# Nanobody mutations against a Bacteroides TerB family protein

The target is a TerB family tellurite resistance protein from Bacteroides.

Target sequence: MATDYSRLMNIINSEKERSRRMMSSLRVEDKIAILQLVCQLRLSADGSMVEERDNCVVDYVLKELGYDTNSDSGAIAGNILWNQATEANPFKAFQIVSELNRDVKNEVRVILLQICKMGGNFMNRVNIAQQIFQRTNIEYYPL

Starting nanobody, numbered sequentially along the chain: EVQLVESGGGLVQAGGSLRLSCVASGIDVSKYIFAWYRQPPGNERDWVATILAFKKEYADSVKGRFTVSRDNAKNTLYLQMNSLEPEDTATYYCWDRVNKIWGQGTLVTVSS

Structure prediction before any mutation:
């Protein structure tokens, strides 16, 4: 019983590590495009940001993309990537993400939906996320 | 080229508040990583808070009492210090992590 539970947890953790390695190995251009989609979702309600919650969103995504934002080098890299993402062309970002393989797109879907759960305006953010999924050809069914 | 100039230090009673400013020149505060450090008399510099484009972090000893912020129009960083205690007495420095530039410091003295 304890041995079977430990084997299940090892399988689950192994799948999480594989997904993390996959996302970390993306080209910088792909990561900037994904972060640009996050920028759209953060700014979606009325163009305003709830600073503390929105900062947690970006930190979460940078960590999912393989950056240890608690280290000096990861924080500098994350700062550069985020600055580039906020200035990036959203339509180019749609195109880049639409061309990613299915496994990466599925992880992008998971990330964006998790962001919707991280604060208020859940239904409004889900609506915007659905528009992003349509423009990037990411398969999505309503939660 | 890059300069950081702190101000706003002074003498304040325990329980009081003070806002420190750090005016930057030669660098855009909205895009760079900055931190506040403090050096108590006779001690080493201790980290207080960090501000990045995408997050803020605080030392446990100041969390809930201090708030770091920036005003991009004035190219200025702020440290709002509330509920001050005598242990907060120190020279406070702002620091540009990317260029490794320190300000000159501003002295905060908290009397009991």
């Amino acid at each position: 019983m304890a041995t079977d539970y430990s084997r299940l947890m090892n399988i689950i953790n192994s799948e999480k590590e594989r997904s993390r390695r996959m996302m970390s190995s993306l080209r910088v251009e792909d990561k900037i495009a994904i972060l640009q989609l996050v920028c759209q979702l953060r700014l979606s309600a009325d163009g305003s940001m709830v600073e503390e919650r929105d900062n947690c969103v970006v930190d979460y995504v940078l960590k999912e993309l393989g950056y240890d934002t608690n280290s000096d080098s990861g924080a500098i890299a994350g700062n550069i990537l985020w600055n580039q993402a906020t200035e990036a062309n959203p339509f180019k970002a749609f195109q880049i993400v639409s061309e990613l393989n299915r496994d990466v797109k599925n992880e992008v879907r998971v990330i964006l939906l998790q962001i919707c759960k991280m604060g208020g305006n859940f239904m409004n953010r889900v609506n915007i996320a659905q528009q992003i999924f349509q423009r990037t050809n990411i398969e999505y069914y309503p939660l | 080229e890059v300069q950081l100039v702190e101000s706003g230090g002074g003498l304040v009673q325990a329980g009081g508040s003070l806002r420190l400013s750090c005016v930057a020149s030669g660098i855009d505060v909205s895009k760079y990583i900055f931190a506040w450090y403090r050096q108590p008399p006779g001690n080493e510099r201790d980290w207080v808070a960090t501000i990045l484009a995408f997050k803020k972090e605080y030392a446990d000893s100041v969390k809930g009492r201090f708030t770091v912020s920036r005003d991009n129009a004035k190219n200025t960083l702020y440290l709002q210090m509330n509920s001050l205690e005598p242990e907060d007495t120190a020279t406070y420095y702002c620091w540009d992590r990317v260029n490794k530039i320190w300000g000159q410091g501003t002295l905060v003295t908290v009397s009991s």

All structures and binding outcomes here are computational predictions, and none has been measured.

## 1. I33L, F54L, K56M

The binder's Ile33, in CDR1, lies against target Ala75, Ile76 and Asn79. In CDR2, Phe54 rests on a patch including target Val58, Leu62 and Trp82, while Lys56 pairs with target Glu51.

For this candidate, predicted affinity declines sharply, and the starting design remains the running best. No reliable pose emerges. Losing the broad aromatic contact may matter, though the other mutations could contribute.

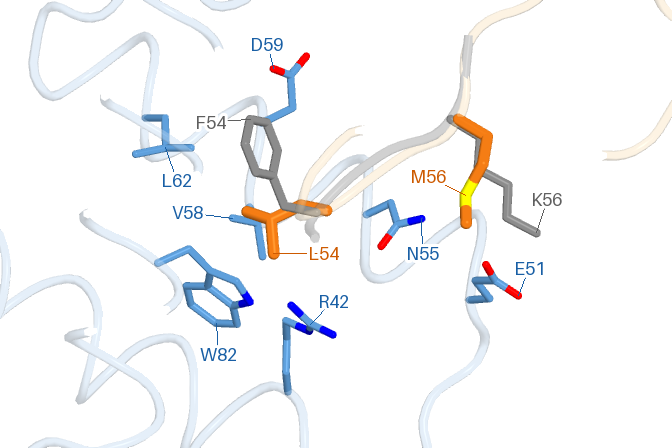
F54L and K56M overlaid on the earlier pose near Glu51, Val58 and Trp82, with old side chains gray, new ones orange and target residues blue. Dashes in these pictures mark polar contacts in a single prediction; the text counts only contacts that most of the models share.

## 2. K31H, A53V, K56R

Binder Lys31 forms backbone hydrogen bonds to target Asn79 and Asn83 and a salt bridge to Glu87. The backbone of binder Ala53 also bonds to Asn79, and Lys56 pairs with target Glu51.

Adding these mutations is expected to make binding much weaker, so they are dropped. The complex cannot be modelled with confidence. Branched valine may crowd Asn79, and mostly neutral histidine would replace a salt-bridging charge poorly.

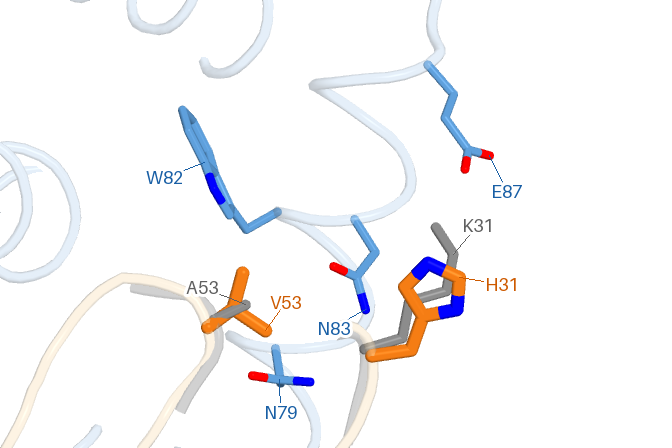
K31H and A53V overlaid on the earlier pose near target Asn79, Asn83 and Glu87.

## 3. Y32Q, K55Y, R97K

Binder Tyr32 grazes target Asn79. Binder Lys55 pairs with target Asp59 and bonds to the backbone of Thr69, while Arg97, in CDR3, pairs with target Asp72.

This candidate is predicted to be far looser than the running best and is set aside. Its placement is uncertain. Tyrosine cannot supply a positive charge to Asp59, and lysine may engage Asp72 less fully than arginine.

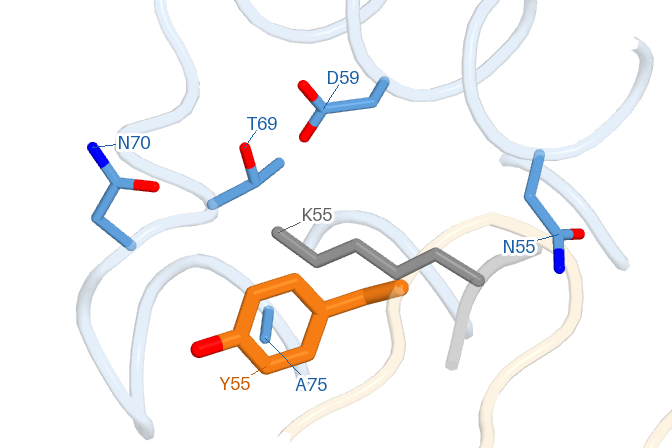
K55Y near target Asn55, Asp59 and Thr69.

## 4. S30K, Y32H, F54Y

Binder Ser30 and Tyr32 make only glancing contact with target Asn83 and Asn79, respectively. Binder Phe54 covers the patch around target Val58, Leu62 and Trp82, with Asp59 alongside.

The candidate is predicted to bind better and becomes the running best. Tyr54 keeps the three hydrophobic partners and hydrogen-bonds to Asp59, although it packs against fewer residues. Lys30 makes a backbone bond to Asn83 and takes over the Glu87 salt bridge from Lys31. His32 remains marginal.

Elsewhere, binder Lys100 pairs with target Asp72, Lys56 gains a backbone bond to target Asn55, and Leu52 leaves target Ala75. The added polar contacts plausibly explain the gain, but no mutation is isolated.

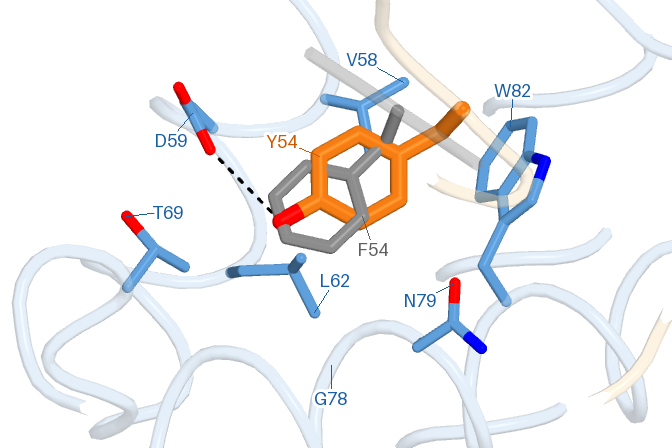
F54Y among target Val58, Asp59, Leu62 and Trp82.

## 5. I51K, Y54R, K55T

Binder Ile51 has no steady contact with the target. Its CDR2 neighbor Tyr54 occupies the hydrophobic patch, and both Tyr54 and Lys55 engage target Asp59.

The candidate is expected to bind far less avidly than the running best, which stays. No dependable complex is obtained. The mutations remove an aromatic ring and a salt bridge together, and a charge at position 51 may disturb the nanobody's own packing.

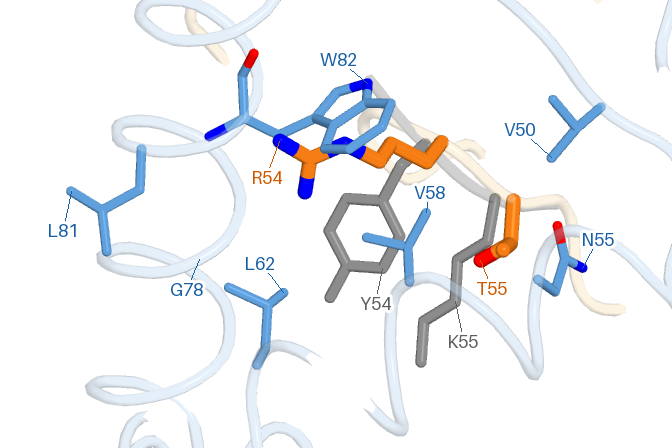
Y54R and K55T overlaid on the earlier pose near target Asn55, Val58 and Trp82.

## 6. K30Y, A53N, K55D

Binder Lys30 and Lys55 form salt bridges with target Glu87 and Asp59, respectively. Binder Ala53 bonds to target Asn79 through its backbone.

After these mutations, the binder is expected to hold on much more loosely, and none is kept. The modelled pose is unreliable. Both lysine charges disappear, and aspartate at position 55 probably repels Asp59.

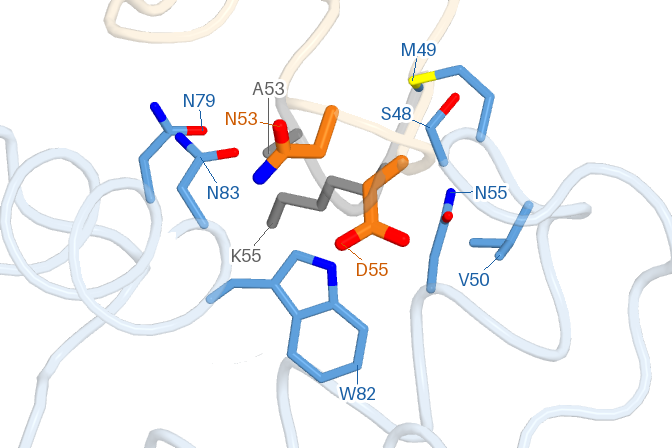
K55D and A53N overlaid on the earlier pose near target Asn55, Asn79 and Trp82.

## 7. F34L, A53S, V98N

Binder Phe34 makes no lasting target contact, Ala53 has its backbone bond to target Asn79, and Val98 in CDR3 brushes target Ile76.

Predicted affinity improves, making this candidate the running best. Ser53 retains the backbone bond and adds a side-chain bond to Asn79, suggesting that a small hydroxyl group suits this spot. Leu34 and Asn98 gain no contacts, and binder Lys56 loses its bond to target Asn55. Serine offers the clearest explanation, although the other two mutations may act indirectly.

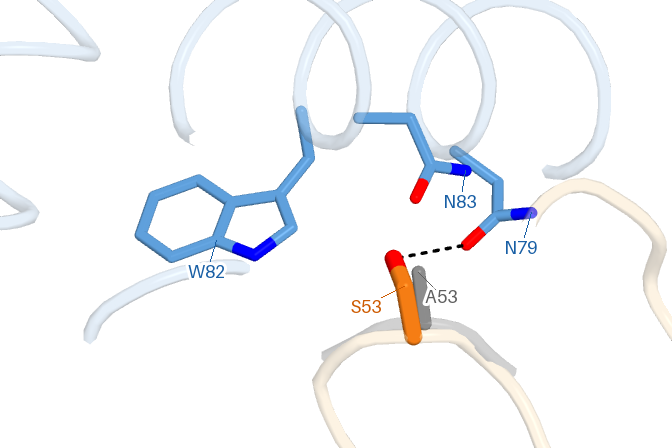
A53S beside target Asn79, Trp82 and Asn83.

## 8. K30R, S53T, K100E

Binder Lys30 pairs with target Glu87, Ser53 hydrogen-bonds to target Asn79, and Lys100 pairs with target Asp72.

Introducing these mutations is predicted to weaken binding greatly, so the running best stands. The model yields no trustworthy pose. Glu100 would put a negative charge near Asp72, and threonine's extra methyl group may not fit at position 53.

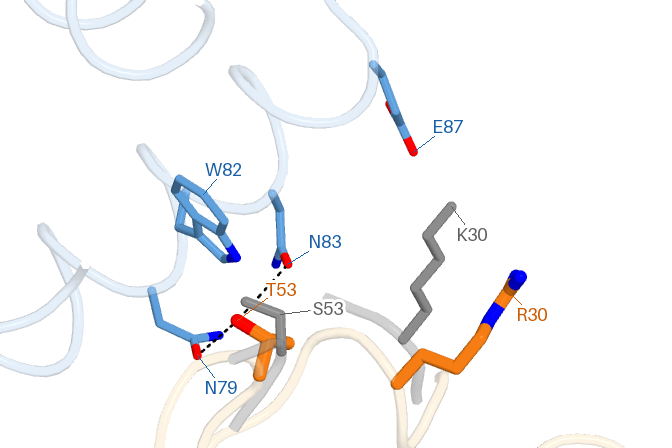
S53T and K30R near target Asn79, Asn83 and Glu87.

## 9. K30H, H32I, Y54E

Binder Lys30 supplies the salt bridge to target Glu87, and His32 skims target Asn79. Binder Tyr54 covers the hydrophobic patch and bonds to target Asp59.

This candidate is computed to be far looser than the running best and is discarded. Its orientation is unresolved. Glutamate seems ill suited to a hydrophobic surface edged by an aspartate, and histidine may not sustain the Glu87 pairing.

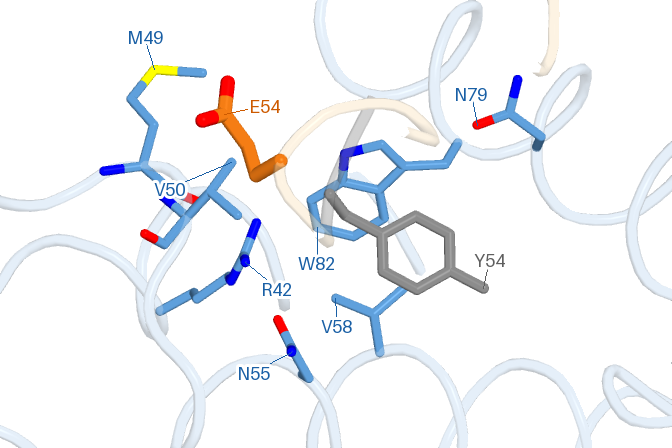
Y54E overlaid on the earlier pose near target Arg42, Val58 and Trp82.

## 10. K30L, Y54I, R97Q

Binder Lys30 and Arg97 pair with target Glu87 and Asp72, respectively. Binder Tyr54 lies against target Val58, Asp59, Leu62 and Trp82.

The candidate is expected to bind much worse and is not retained. No convincing pose is found. Two salt-bridging charges are removed, and isoleucine, like leucine earlier, may be a poor substitute for a flat ring.

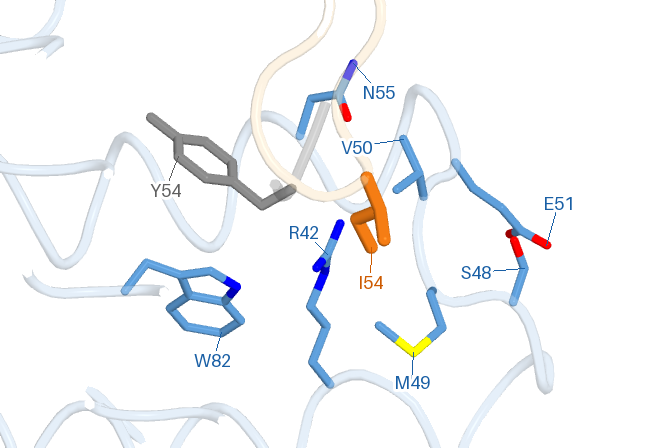
Y54I overlaid on the earlier pose near target Arg42, Asn55 and Trp82.

## 11. V29I, K31D, N99T

Binder Val29 in CDR1 and Asn99 in CDR3 have no consistent target contacts. Binder Lys31 now holds only a backbone bond to target Asn79.

The candidate is predicted to bind more avidly and becomes the running best. Asp31 keeps the backbone bond and adds a hydrogen bond to target Asn83, as does binder Ser53. Ile29 and Thr99 still lack steady contacts. With Lys30 serving Glu87, position 31 may be better used by a short hydrogen-bond acceptor, though its effect is not tested alone.

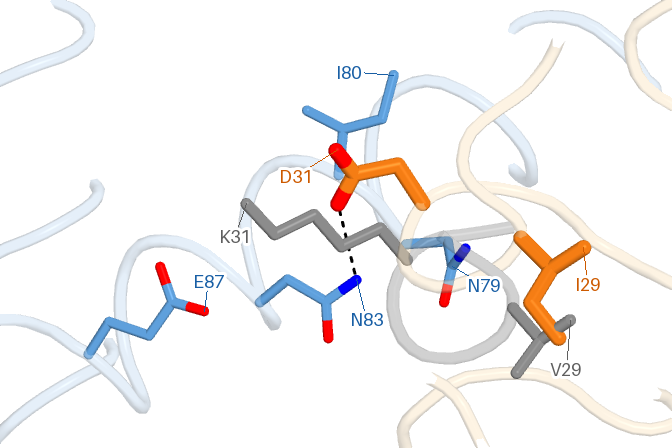
K31D and V29I near target Asn79, Asn83 and Glu87.

## 12. K30S, S53A, Y54F

These mutations restore three starting residues. Binder Lys30 currently pairs with target Glu87, and Ser53 bonds to target Asn79 and Asn83. Binder Tyr54 bonds to target Asp59 and, through its backbone, to Arg42.

After these reversions, the binder is predicted to hold on more loosely, and the running best is unchanged. Phe54 still covers the hydrophobic patch, and positions 30 and 53 keep their backbone bonds. The Glu87 salt bridge, serine's side-chain bonds and both Tyr54 bonds vanish, and binder Leu52 loses contact with Asn79. This supports the value of these polar contacts as a group.

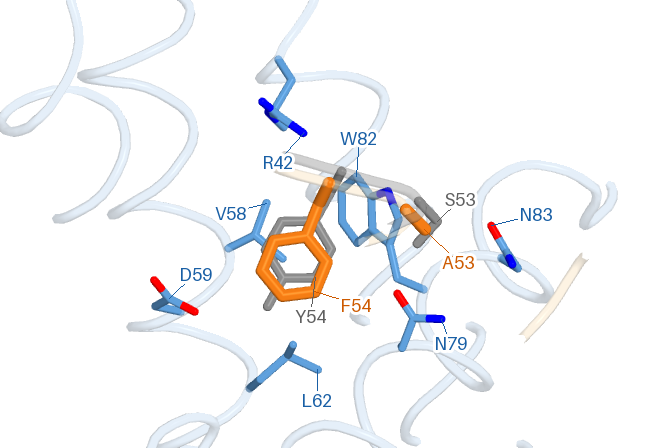
Y54F and S53A near target Asp59, Asn79, Trp82 and Asn83.

## 13. D31G, L52N, N98Q

Binder Asp31 bonds to target Asn79 and Asn83. Binder Leu52 rests against Asn79, and Asn98 against target Ile76.

Predicted affinity declines, and the mutations are not carried forward. Asn52 and Gln98 preserve their predecessors' contacts, and Gly31 keeps the backbone bond to Asn79. However, binder positions 30, 31 and 53 all lose their hydrogen bonds to Asn83, although Lys30 now packs against it. Asp31 may help organize this network, while glycine may loosen the loop.

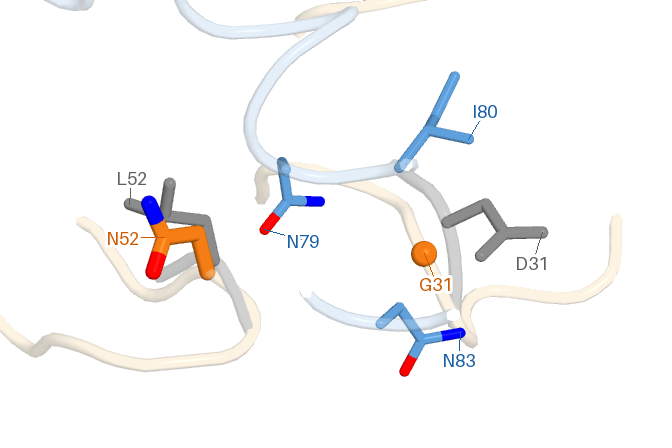
D31G and L52N near target Asn79, Ile80 and Asn83.

## 14. L52M, S53E, R97S

Binder Leu52 touches target Asn79, Ser53 bonds to Asn79 and Asn83, and Arg97 pairs with target Asp72.

These mutations are expected to make binding far weaker and are dropped. The model gives no credible placement. Glutamate may be too large for serine's site, and Ser97 cannot form a salt bridge.

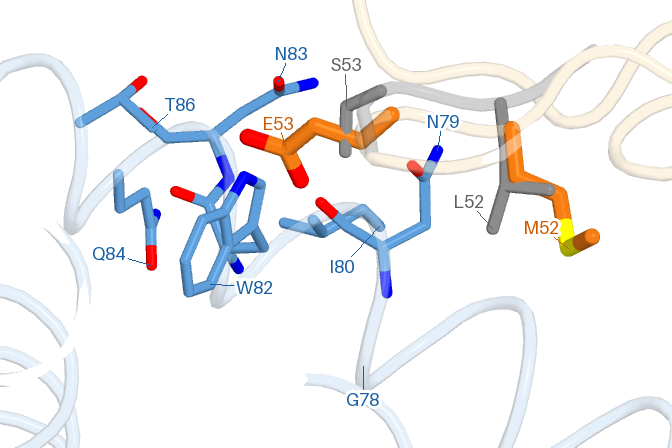
S53E and L52M overlaid on the earlier pose near target Asn79, Trp82 and Asn83.

## 15. L52S, S53N, K55T

In CDR2, binder Leu52 and Ser53 both engage target Asn79. Binder Lys55 lies against target Asn55 and pairs with Asp59.

This candidate is predicted to be much looser than the running best and is not kept. Its pose is again uncertain. Enlarging position 53 and removing the charge at 55 are both plausible causes.

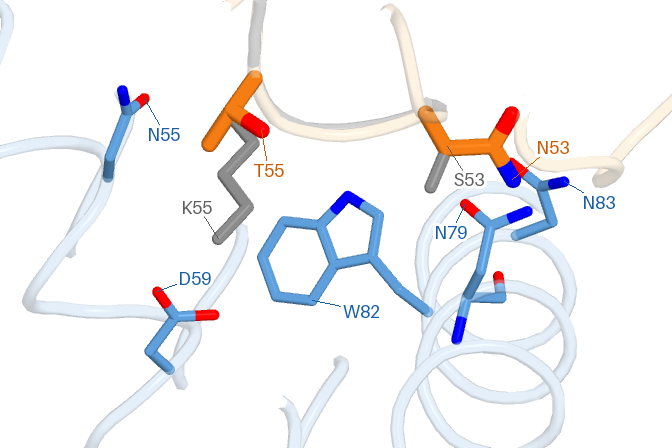
S53N and K55T overlaid on the earlier pose near target Asp59, Asn79 and Asn83.

## What the predictions favor

Candidate 11 is the best overall, with a confidently modelled interface and far better predicted binding than the start. It carries V29I, S30K, K31D, Y32H, F34L, A53S, F54Y, V98N and N99T.

Final sequence: EVQLVESGGGLVQAGGSLRLSCVASGIDIKDHILAWYRQPPGNERDWVATILSYKKEYADSVKGRFTVSRDNAKNTLYLQMNSLEPEDTATYYCWDRNTKIWGQGTLVTVSS

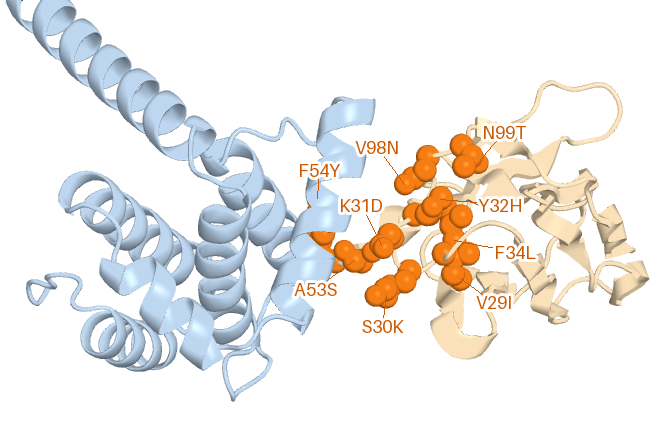
The final complex, with the target pale blue, the binder pale orange and side chains that differ from the start as orange spheres.

On this largely helical site, the predictions favor an aromatic ring at binder position 54 against target Val58, Leu62 and Trp82, preferably tyrosine, which also bonds to Asp59. They favor a small residue at binder position 53, preferably serine, and aspartate at 31, together engaging target Asn79 and Asn83. Binder Ile33 supplies packing against target Ala75 and Ile76.

Positive side chains suit the surrounding target acids: binder Lys30 meets Glu87, Lys55 meets Asp59, and Arg97 and Lys100 meet Asp72.

Every candidate with a large predicted loss has a nonaromatic residue at 54, a residue larger than serine at 53, or a replacement for Lys55. Because mutations always come in groups, individual effects remain inferred. The predictions argue against those three changes, and against stripping or reversing the charges that face the target's acidic residues.